# Reshaping a nanobody against a Hyphomicrobiales DUF302 protein

The starting design is a 119-residue nanobody (VHH) set against a DUF302 domain-containing protein from Hyphomicrobiales. Every structure and binding effect here is calculated, and none is measured.

Target sequence: MRFALFTRTLPANVRVYINPAHVVAVDTFANYTRIHTLAAAQDSIGPMHTIGVVEGIDQVISALQHAATG

Starting nanobody: EVQLVESGGGVVQPGGSLRLSCAASGSDFSLFALAWYRQAPGKQRELVALIARDGSTDSADSVKGRFTISRVNAKDTVYLQMNSLRPEDTALYYCYMEGEEYYRLVPYWGQGTLVTVSS

Co-folded model of the target and the binder:
């Protein structure tokens, strides 16, 4: 599988699959991890699609790296 | 329509205190993380303090012990209590809410309130 699975902060407890090839950056905000992805087309908010997930930043990075190699 | 309005900025002497307020309309604050950012002339905007949905807080090292963020969800209001102010705290202070639309995080910014610390 080339996707990593995480749990969204909003809506709460909703699963999301992230393609590691589309991840631009990962950082923390408040008590959650943000996964910044680049969309192919811009909308009214912009080209960046940011997903908030409950997993910690080290877990997120590890999962994205694993999905990228596997 | 979500709108954030800051207030409480002004001119204060070094060592003084100010309390910034940010009120929201069009959104339920209790669902979102909130923060204060600041931007001094010629510098990049920087995070000052944040408060998570569960009430846990964090702040920049430069303001730890001096600034306290808090929220009152029933009023849709976030506060920044600034004590022991220094000239380097002079900046435009912005309220920030990290909201959600269409399953993605969406930033909302206030217009800013100016804080000037001068002797």
């Amino acid at each position: 599988m080339r996707f990593a699975l995480f749990t969204r902060t909003l809506p709460a407890n909703v699963r999301v699959y992230i393609n590691p090839a589309h991840v631009v950056a990962v950082d923390t905000f408040a008590n959650y991890t943000r996964i910044h992805t680049l969309a192919a087309a811009q909308d009214s908010i912009g080209p960046m699609h940011t997903i908030g997930v409950v997993e910690g930043i080290d877990q997120v990075i590890s999962a994205l790296q694993h999905a990228a190699t596997g | 329509e979500v709108q954030l309005v800051e207030s409480g900025g002004g001119v204060v002497q070094p060592g003084g205190s100010l309390r910034l307020s940010c009120a929201a309309s069009g959104s339920d604050f209790s669902l979102f993380a909130l923060a204060w950012y600041r931007q001094a002339p010629g510098k990049q905007r920087e995070l000052v303090a944040l408060i998570a949905r569960d009430g846990s807080t964090d702040s920049a090292d430069s303001v730890k012990g001096r600034f306290t963020i808090s929220r009152v969800n029933a009023k849709d209001t976030v506060y920044l209590q600034m004590n022991s102010l220094r000239p380097e705290d002079t900046a435009l202070y912005y309220c920030y809410m990290e909201g959600e639309e269409y399953y993605r995080l969406v930033p909302y910014w206030g217009q800013g309130t100016l804080v000037t610390v001068s002797s």

Numbering runs sequentially along each chain, without an antibody scheme. The binder's Ala33, Ala35, Leu50, Tyr96 and Glu98 surround the target's Phe29, a strand residue. Its CDR3 loop spreads across the neighboring surface, with Tyr103 at target Arg8, Arg104 by target Ile45, and Leu105 along the strand containing target Thr50.

All replacements are in the binder. Each candidate is built from and compared with the running best, initially the starting design.

## p.Tyr103His/p.Leu105Phe

What comes of putting histidine and phenylalanine into CDR3? The pair is predicted to be damaging and is set aside. Tyr103 lies against target Arg8 and Pro11, while Leu105 nestles among target Arg34, Thr50, Ile51 and Gly52. The candidate has no reliable placement, so its contacts cannot show which replacement is responsible.

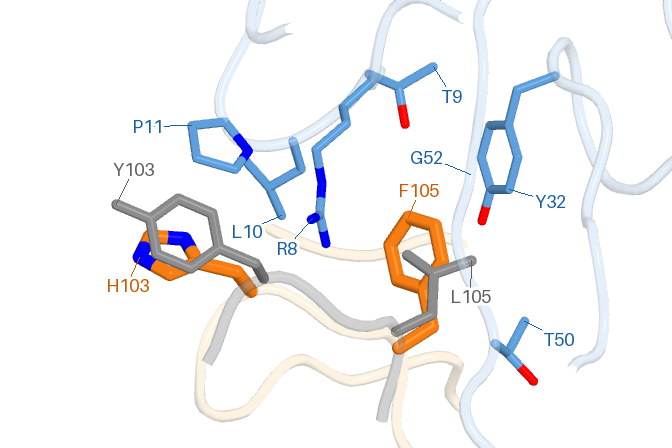
p.Tyr103His/p.Leu105Phe near target Arg8, Pro11 and Thr50, with old side chains gray, new ones orange and target residues blue. These views use one predicted model apiece and draw its polar contacts as dashes; the text goes by what most predictions agree on, which may be fewer bonds.

## p.Leu31Glu/p.Asp54Leu/p.Arg104Ile

How does a replacement in each CDR fare? The combination is favored by the calculation and becomes the running best. Ile104 keeps arginine's contact with target Ile45 and His49, but gives up the salt bridge to Asp43 and the hydrogen bond to His49. A compact hydrocarbon may suit that surface, though no replacement is tested alone.

Leu54 loses aspartate's hydrogen bond to target Asn31, which binder Ser56 now supplies. Glu31, like the leucine before it, only grazes target Leu10. Binder Tyr103 also reaches target Val14, while Val106 leaves target Ile45.

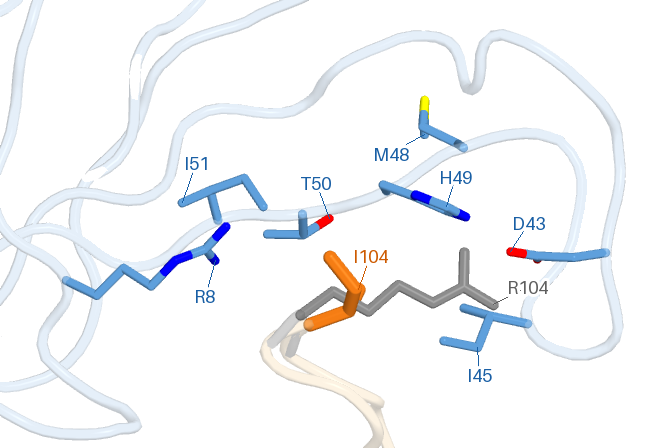
p.Arg104Ile beside target Asp43, Ile45 and His49.

## p.Tyr102Arg

Can arginine stand in for this CDR3 tyrosine? It is expected to hurt badly, leaving the running best unchanged. Tyr102 only brushes target Ile45, yet the candidate cannot be docked with confidence. That faint contact does not explain the loss.

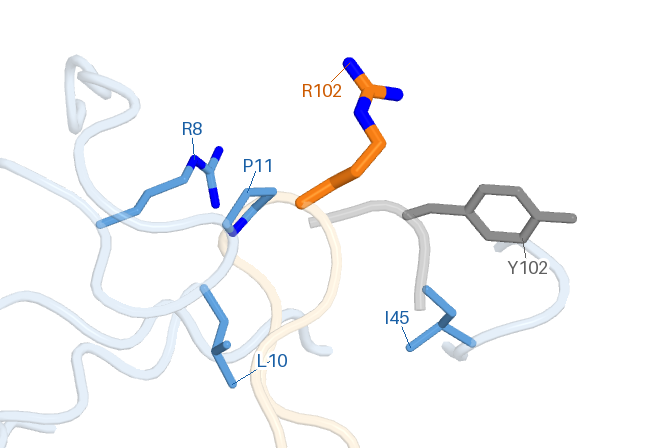
p.Tyr102Arg overlaid on the earlier design's pose, near target Arg8 and Ile45.

## p.Glu98Ser

What if this CDR3 acid becomes a small alcohol? The calculation strongly disfavors it. Glu98 rests against target Phe29 and Tyr32, hydrogen-bonds to Tyr32 and forms a salt bridge with Arg34. Serine has neither the charge nor the reach, which probably explains why no dependable pose remains. Glutamate stays.

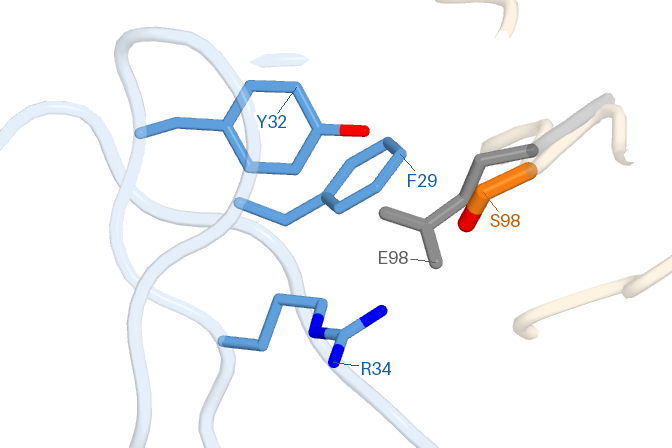
p.Glu98Ser overlaid on the earlier design's pose, with target Phe29, Tyr32 and Arg34.

## p.Leu50Asp/p.Ser56Ala

And if CDR2 gains an acid and loses a hydroxyl? This is predicted to be advantageous, and both replacements carry forward. Asp50 keeps leucine's contacts with target Phe29 and Ala30 and adds a hydrogen bond to the Ala30 backbone. Ala56 trades serine's hydrogen bond to target Asn31 for simple contact. Binder Ala33 now meets target Tyr32, and Leu47 meets target Phe29. The new bond may fix the edge of this patch, but the credit belongs to the pair.

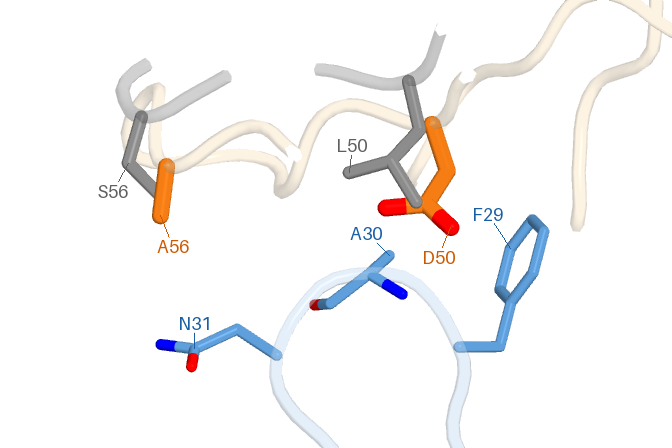
p.Leu50Asp/p.Ser56Ala beside target Phe29, Ala30 and Asn31.

## p.Phe32Asn/p.Glu98Lys/p.Tyr102Val

What follows from exchanging two rings and reversing a charge? The set is predicted to be severely damaging and is dropped. Binder Phe32 touches target Leu10, while Tyr102 has no steady partner. Lysine at 98 would face the equally positive target Arg34, a plausible contributor to the lack of a credible pose.

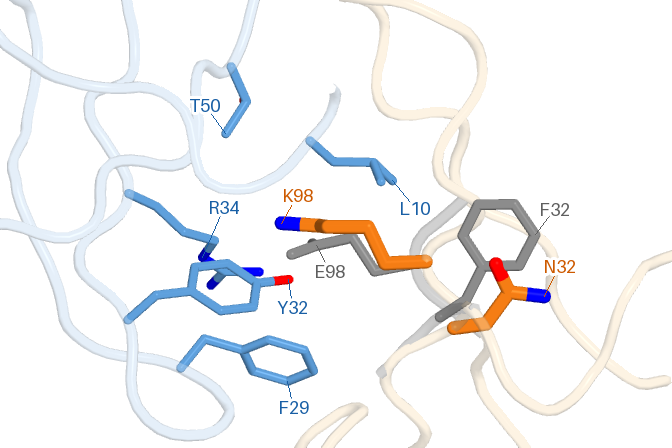
p.Phe32Asn and p.Glu98Lys overlaid on the earlier design's pose, near target Leu10 and Arg34.

## p.Glu100Phe

How does phenylalanine do at this CDR3 position? It is disfavored by the calculation, so glutamate remains. Glu100 contacts target Leu10, and the ring covers both Leu10 and Pro11. However, binder Phe32 loses its own hold on Leu10, suggesting that the two rings compete for one small loop surface.

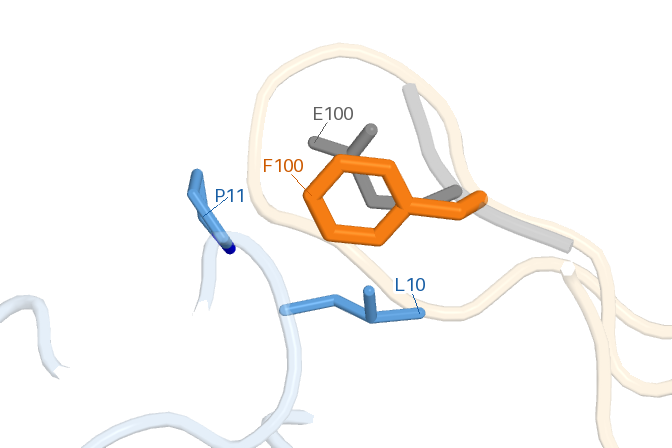
p.Glu100Phe against target Leu10 and Pro11.

## p.Glu98Asp/p.Glu101Phe

What about shortening one CDR3 acid and making another aromatic? Together they are expected to hurt, and neither is kept. Asp98 preserves the bonds to target Tyr32 and Arg34, and Phe101 settles against target Ile45, which glutamate only skims. Binder Tyr96 gains a hydrogen bond to target Arg34.

Elsewhere, binder Leu47 leaves target Phe29, Ala56 leaves target Asn31, and Ala52 shifts from target Ala30 to Asn31. This rearrangement may cost more than the new contacts repay.

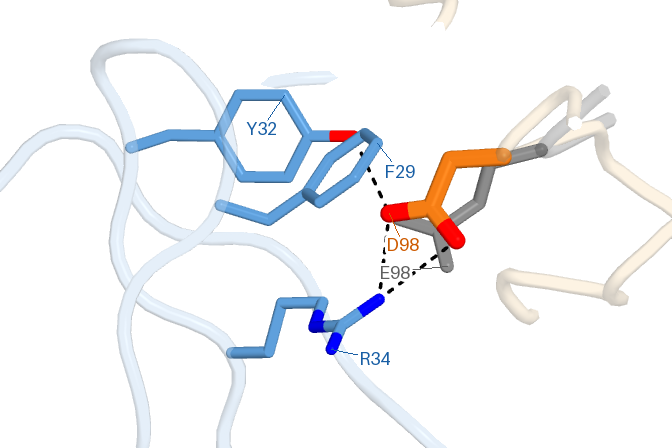
p.Glu98Asp with target Phe29, Tyr32 and Arg34.

## p.Glu98Gln/p.Tyr103Val/p.Ile104Leu

Does CDR3 accept an amide and two branched hydrocarbons? The calculation disfavors them heavily, and the running best stands. No trustworthy pose emerges. Glutamine has glutamate's length but cannot form its salt bridge with target Arg34. The side chains facing target Pro11 and Ile45 change too, so charge is only one possible cause.

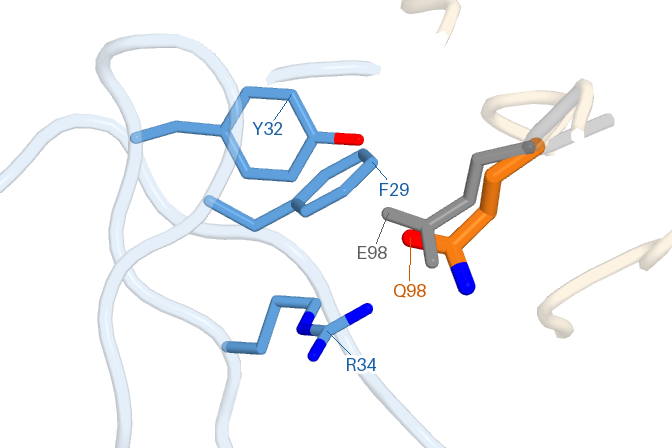
p.Glu98Gln overlaid on the earlier design's pose, with target Tyr32 and Arg34.

## p.Ala56Arg/p.Tyr96Thr

What happens when CDR2 gains bulk and CDR3 sheds some? The pair is expected to hurt greatly and is discarded. Ala56 sits against target Asn31, and Tyr96 against target Phe29. Arginine might crowd the former site and threonine leave a gap at the latter, but the predicted placement is too uncertain to tell.

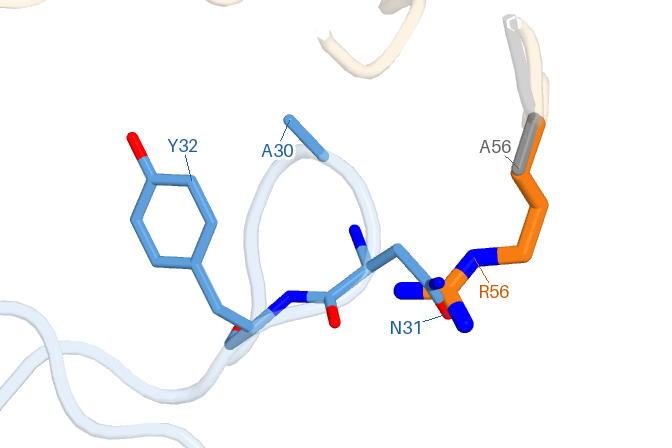
p.Ala56Arg overlaid on the earlier design's pose, near target Ala30 and Asn31.

## p.Glu98Tyr/p.Tyr102Pro/p.Tyr103Phe

How do these ring-bearing residues fare in CDR3? They are predicted to be highly damaging and go no further. The candidate finds no convincing position on the target. Tyrosine at 98 removes the charge paired with target Arg34, while proline restricts the loop's backbone, and either could matter. Phenylalanine at 103 merely removes a hydroxyl from the ring beside target Pro11.

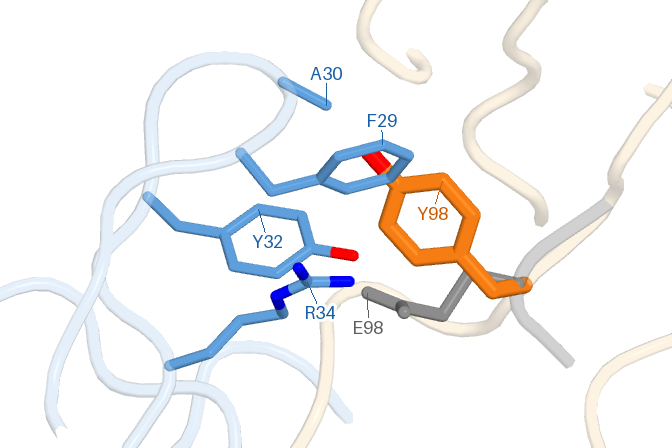
p.Glu98Tyr overlaid on the earlier design's pose, with target Phe29, Tyr32 and Arg34.

## p.Ala33Leu/p.Glu98Asp

Can a larger CDR1 residue accompany the shorter acid? The combination is strongly disfavored by the calculation and is not adopted. Ala33 fits against target Phe29 and Tyr32, next to Glu98, and the candidate loses any assured pose. Since Asp98 retains its bonds in the earlier pairing, crowding by leucine is a reasonable but unproven explanation.

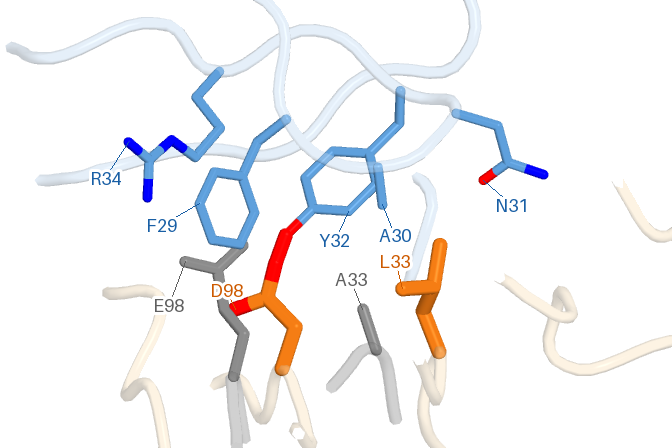
p.Ala33Leu/p.Glu98Asp near target Phe29, Tyr32 and Arg34.

## p.Arg53Glu/p.Tyr103Phe/p.Leu105Ile

What does a CDR2 charge reversal do alongside two conservative CDR3 replacements? It is expected to hurt severely, so the running best holds. Arg53 scarcely reaches target Thr9, whereas Leu105 is well enclosed and shares a backbone hydrogen bond with target Thr50. Isoleucine branches nearer the backbone and might fit poorly there. With no firm pose, its share cannot be separated from the others.

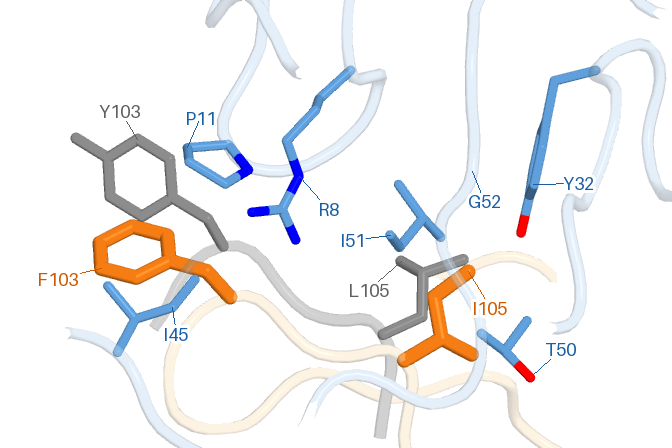
p.Tyr103Phe and p.Leu105Ile near target Arg8, Pro11 and Thr50.

## p.Leu34Asp/p.Asp50Asn/p.Ile104Val

Where do an acid, an amide and a shorter hydrocarbon lead? The prediction is that they are very damaging, and none is retained. The pose becomes unreliable. Binder Leu34 hardly meets target Phe29, but this position usually faces the nanobody's core, where a charge could upset folding. Asn50 also alters the group bonded to target Ala30, and Val104 offers less surface to target Ile45 and His49.

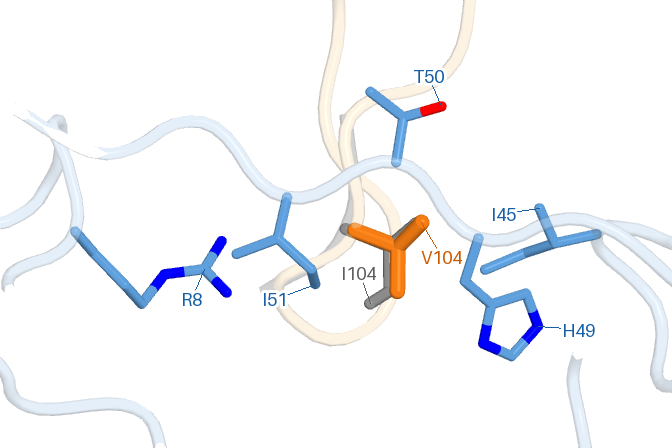
p.Ile104Val beside target Ile45 and His49.

## p.Leu105Trp

How does tryptophan compare with this CDR3 leucine? The calculation disfavors it by a wide margin, and leucine stays. Leu105 fills a space bounded by target Tyr32, Arg34, Thr50, Ile51 and Gly52. The candidate has no well-defined pose, probably because the double ring cannot fit while the backbone stays paired with Thr50.

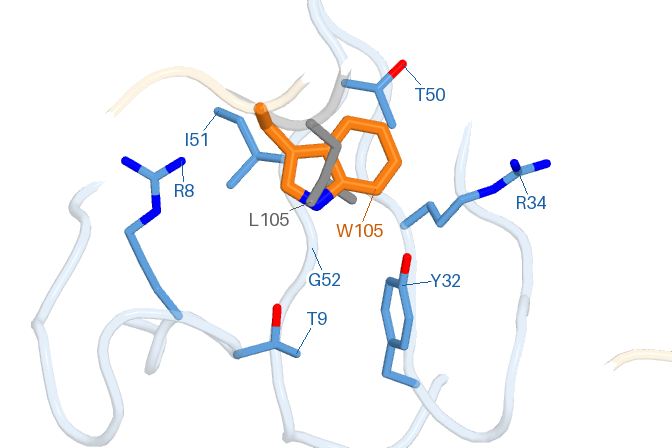
p.Leu105Trp among target Tyr32, Arg34, Thr50, Ile51 and Gly52.

## p.Tyr103Gly

What if this CDR3 side chain is removed altogether? Glycine is predicted to be advantageous and enters the running best. The ring's contacts with target Arg8 and Pro11 disappear, but the backbone hydrogen bond to Arg8 survives. Lost contacts do not explain a gain, although glycine's flexibility may let the loop settle with less strain. The result also cautions against blaming earlier losses on the missing tyrosine.

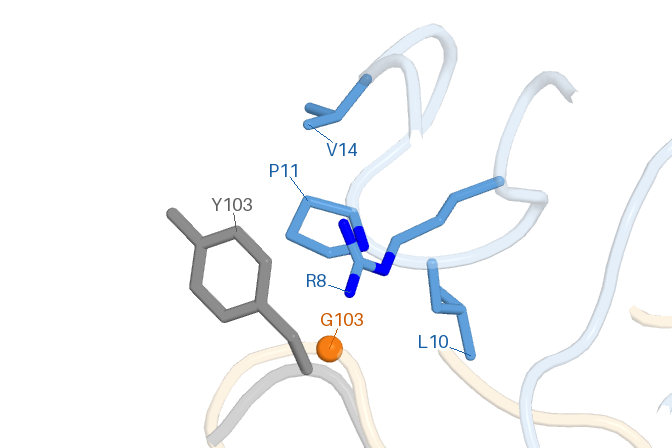
p.Tyr103Gly near target Arg8, Pro11 and Val14.

## p.Ile51Asp/p.Gly103Arg/p.Ile104Val

What results from adding two charges and trimming an isoleucine? The set is expected to hurt substantially and is left behind. No pose can be trusted. Binder Ile51 makes only glancing contact with target Ala30, so aspartate might act through the fold. Arginine at 103 would bring positive charge near target Arg8, and valine again reduces the surface facing target Ile45.

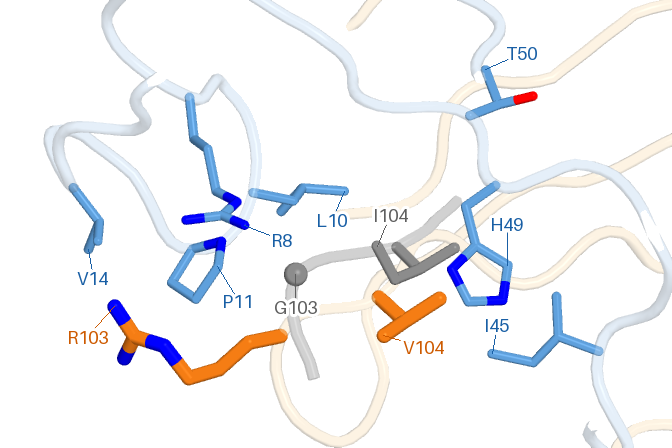
p.Gly103Arg and p.Ile104Val overlaid on the earlier design's pose, near target Arg8, Ile45 and His49.

## The resulting design

The overall best carries p.Leu31Glu/p.Leu50Asp/p.Asp54Leu/p.Ser56Ala/p.Tyr103Gly/p.Arg104Ile. The calculation favors it strongly over the start, with moderate confidence in the interface.

Final nanobody: EVQLVESGGGVVQPGGSLRLSCAASGSDFSEFALAWYRQAPGKQRELVADIARLGATDSADSVKGRFTISRVNAKDTVYLQMNSLRPEDTALYYCYMEGEEYGILVPYWGQGTLVTVSS

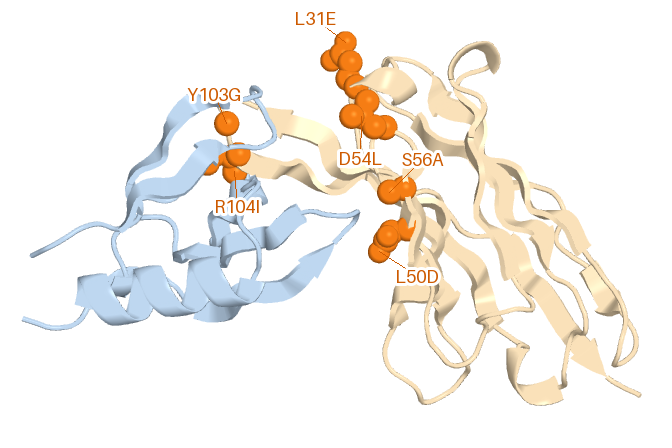
The whole final complex, with the target pale blue, the binder pale orange and side chains that differ from the start as orange spheres.

## What this target wants from a binder

The predictions favor enclosing target Phe29 with small residues at binder positions 33 and 35, backed by Tyr37, Leu47 and Tyr96. Binder position 98 calls for an acid, preferably glutamate, to engage target Tyr32 and Arg34. Asp50, bonded to the target's Ala30 backbone, is favored together with Ala56.

Further along CDR3, they favor glycine at 103 with its backbone bond to target Arg8, and leucine at 105 paired with the strand at target Thr50. Isoleucine at 104, introduced with other replacements, covers target Ile45 and His49.

They argue against removing the charge at 98, enlarging 105 to an aromatic ring, placing arginine at 102, or adding a ring at 100 where binder Phe32 already meets target Leu10. Preserving the charge pair and backbone bonds with well-sized side chains appears to matter more than adding contact surface.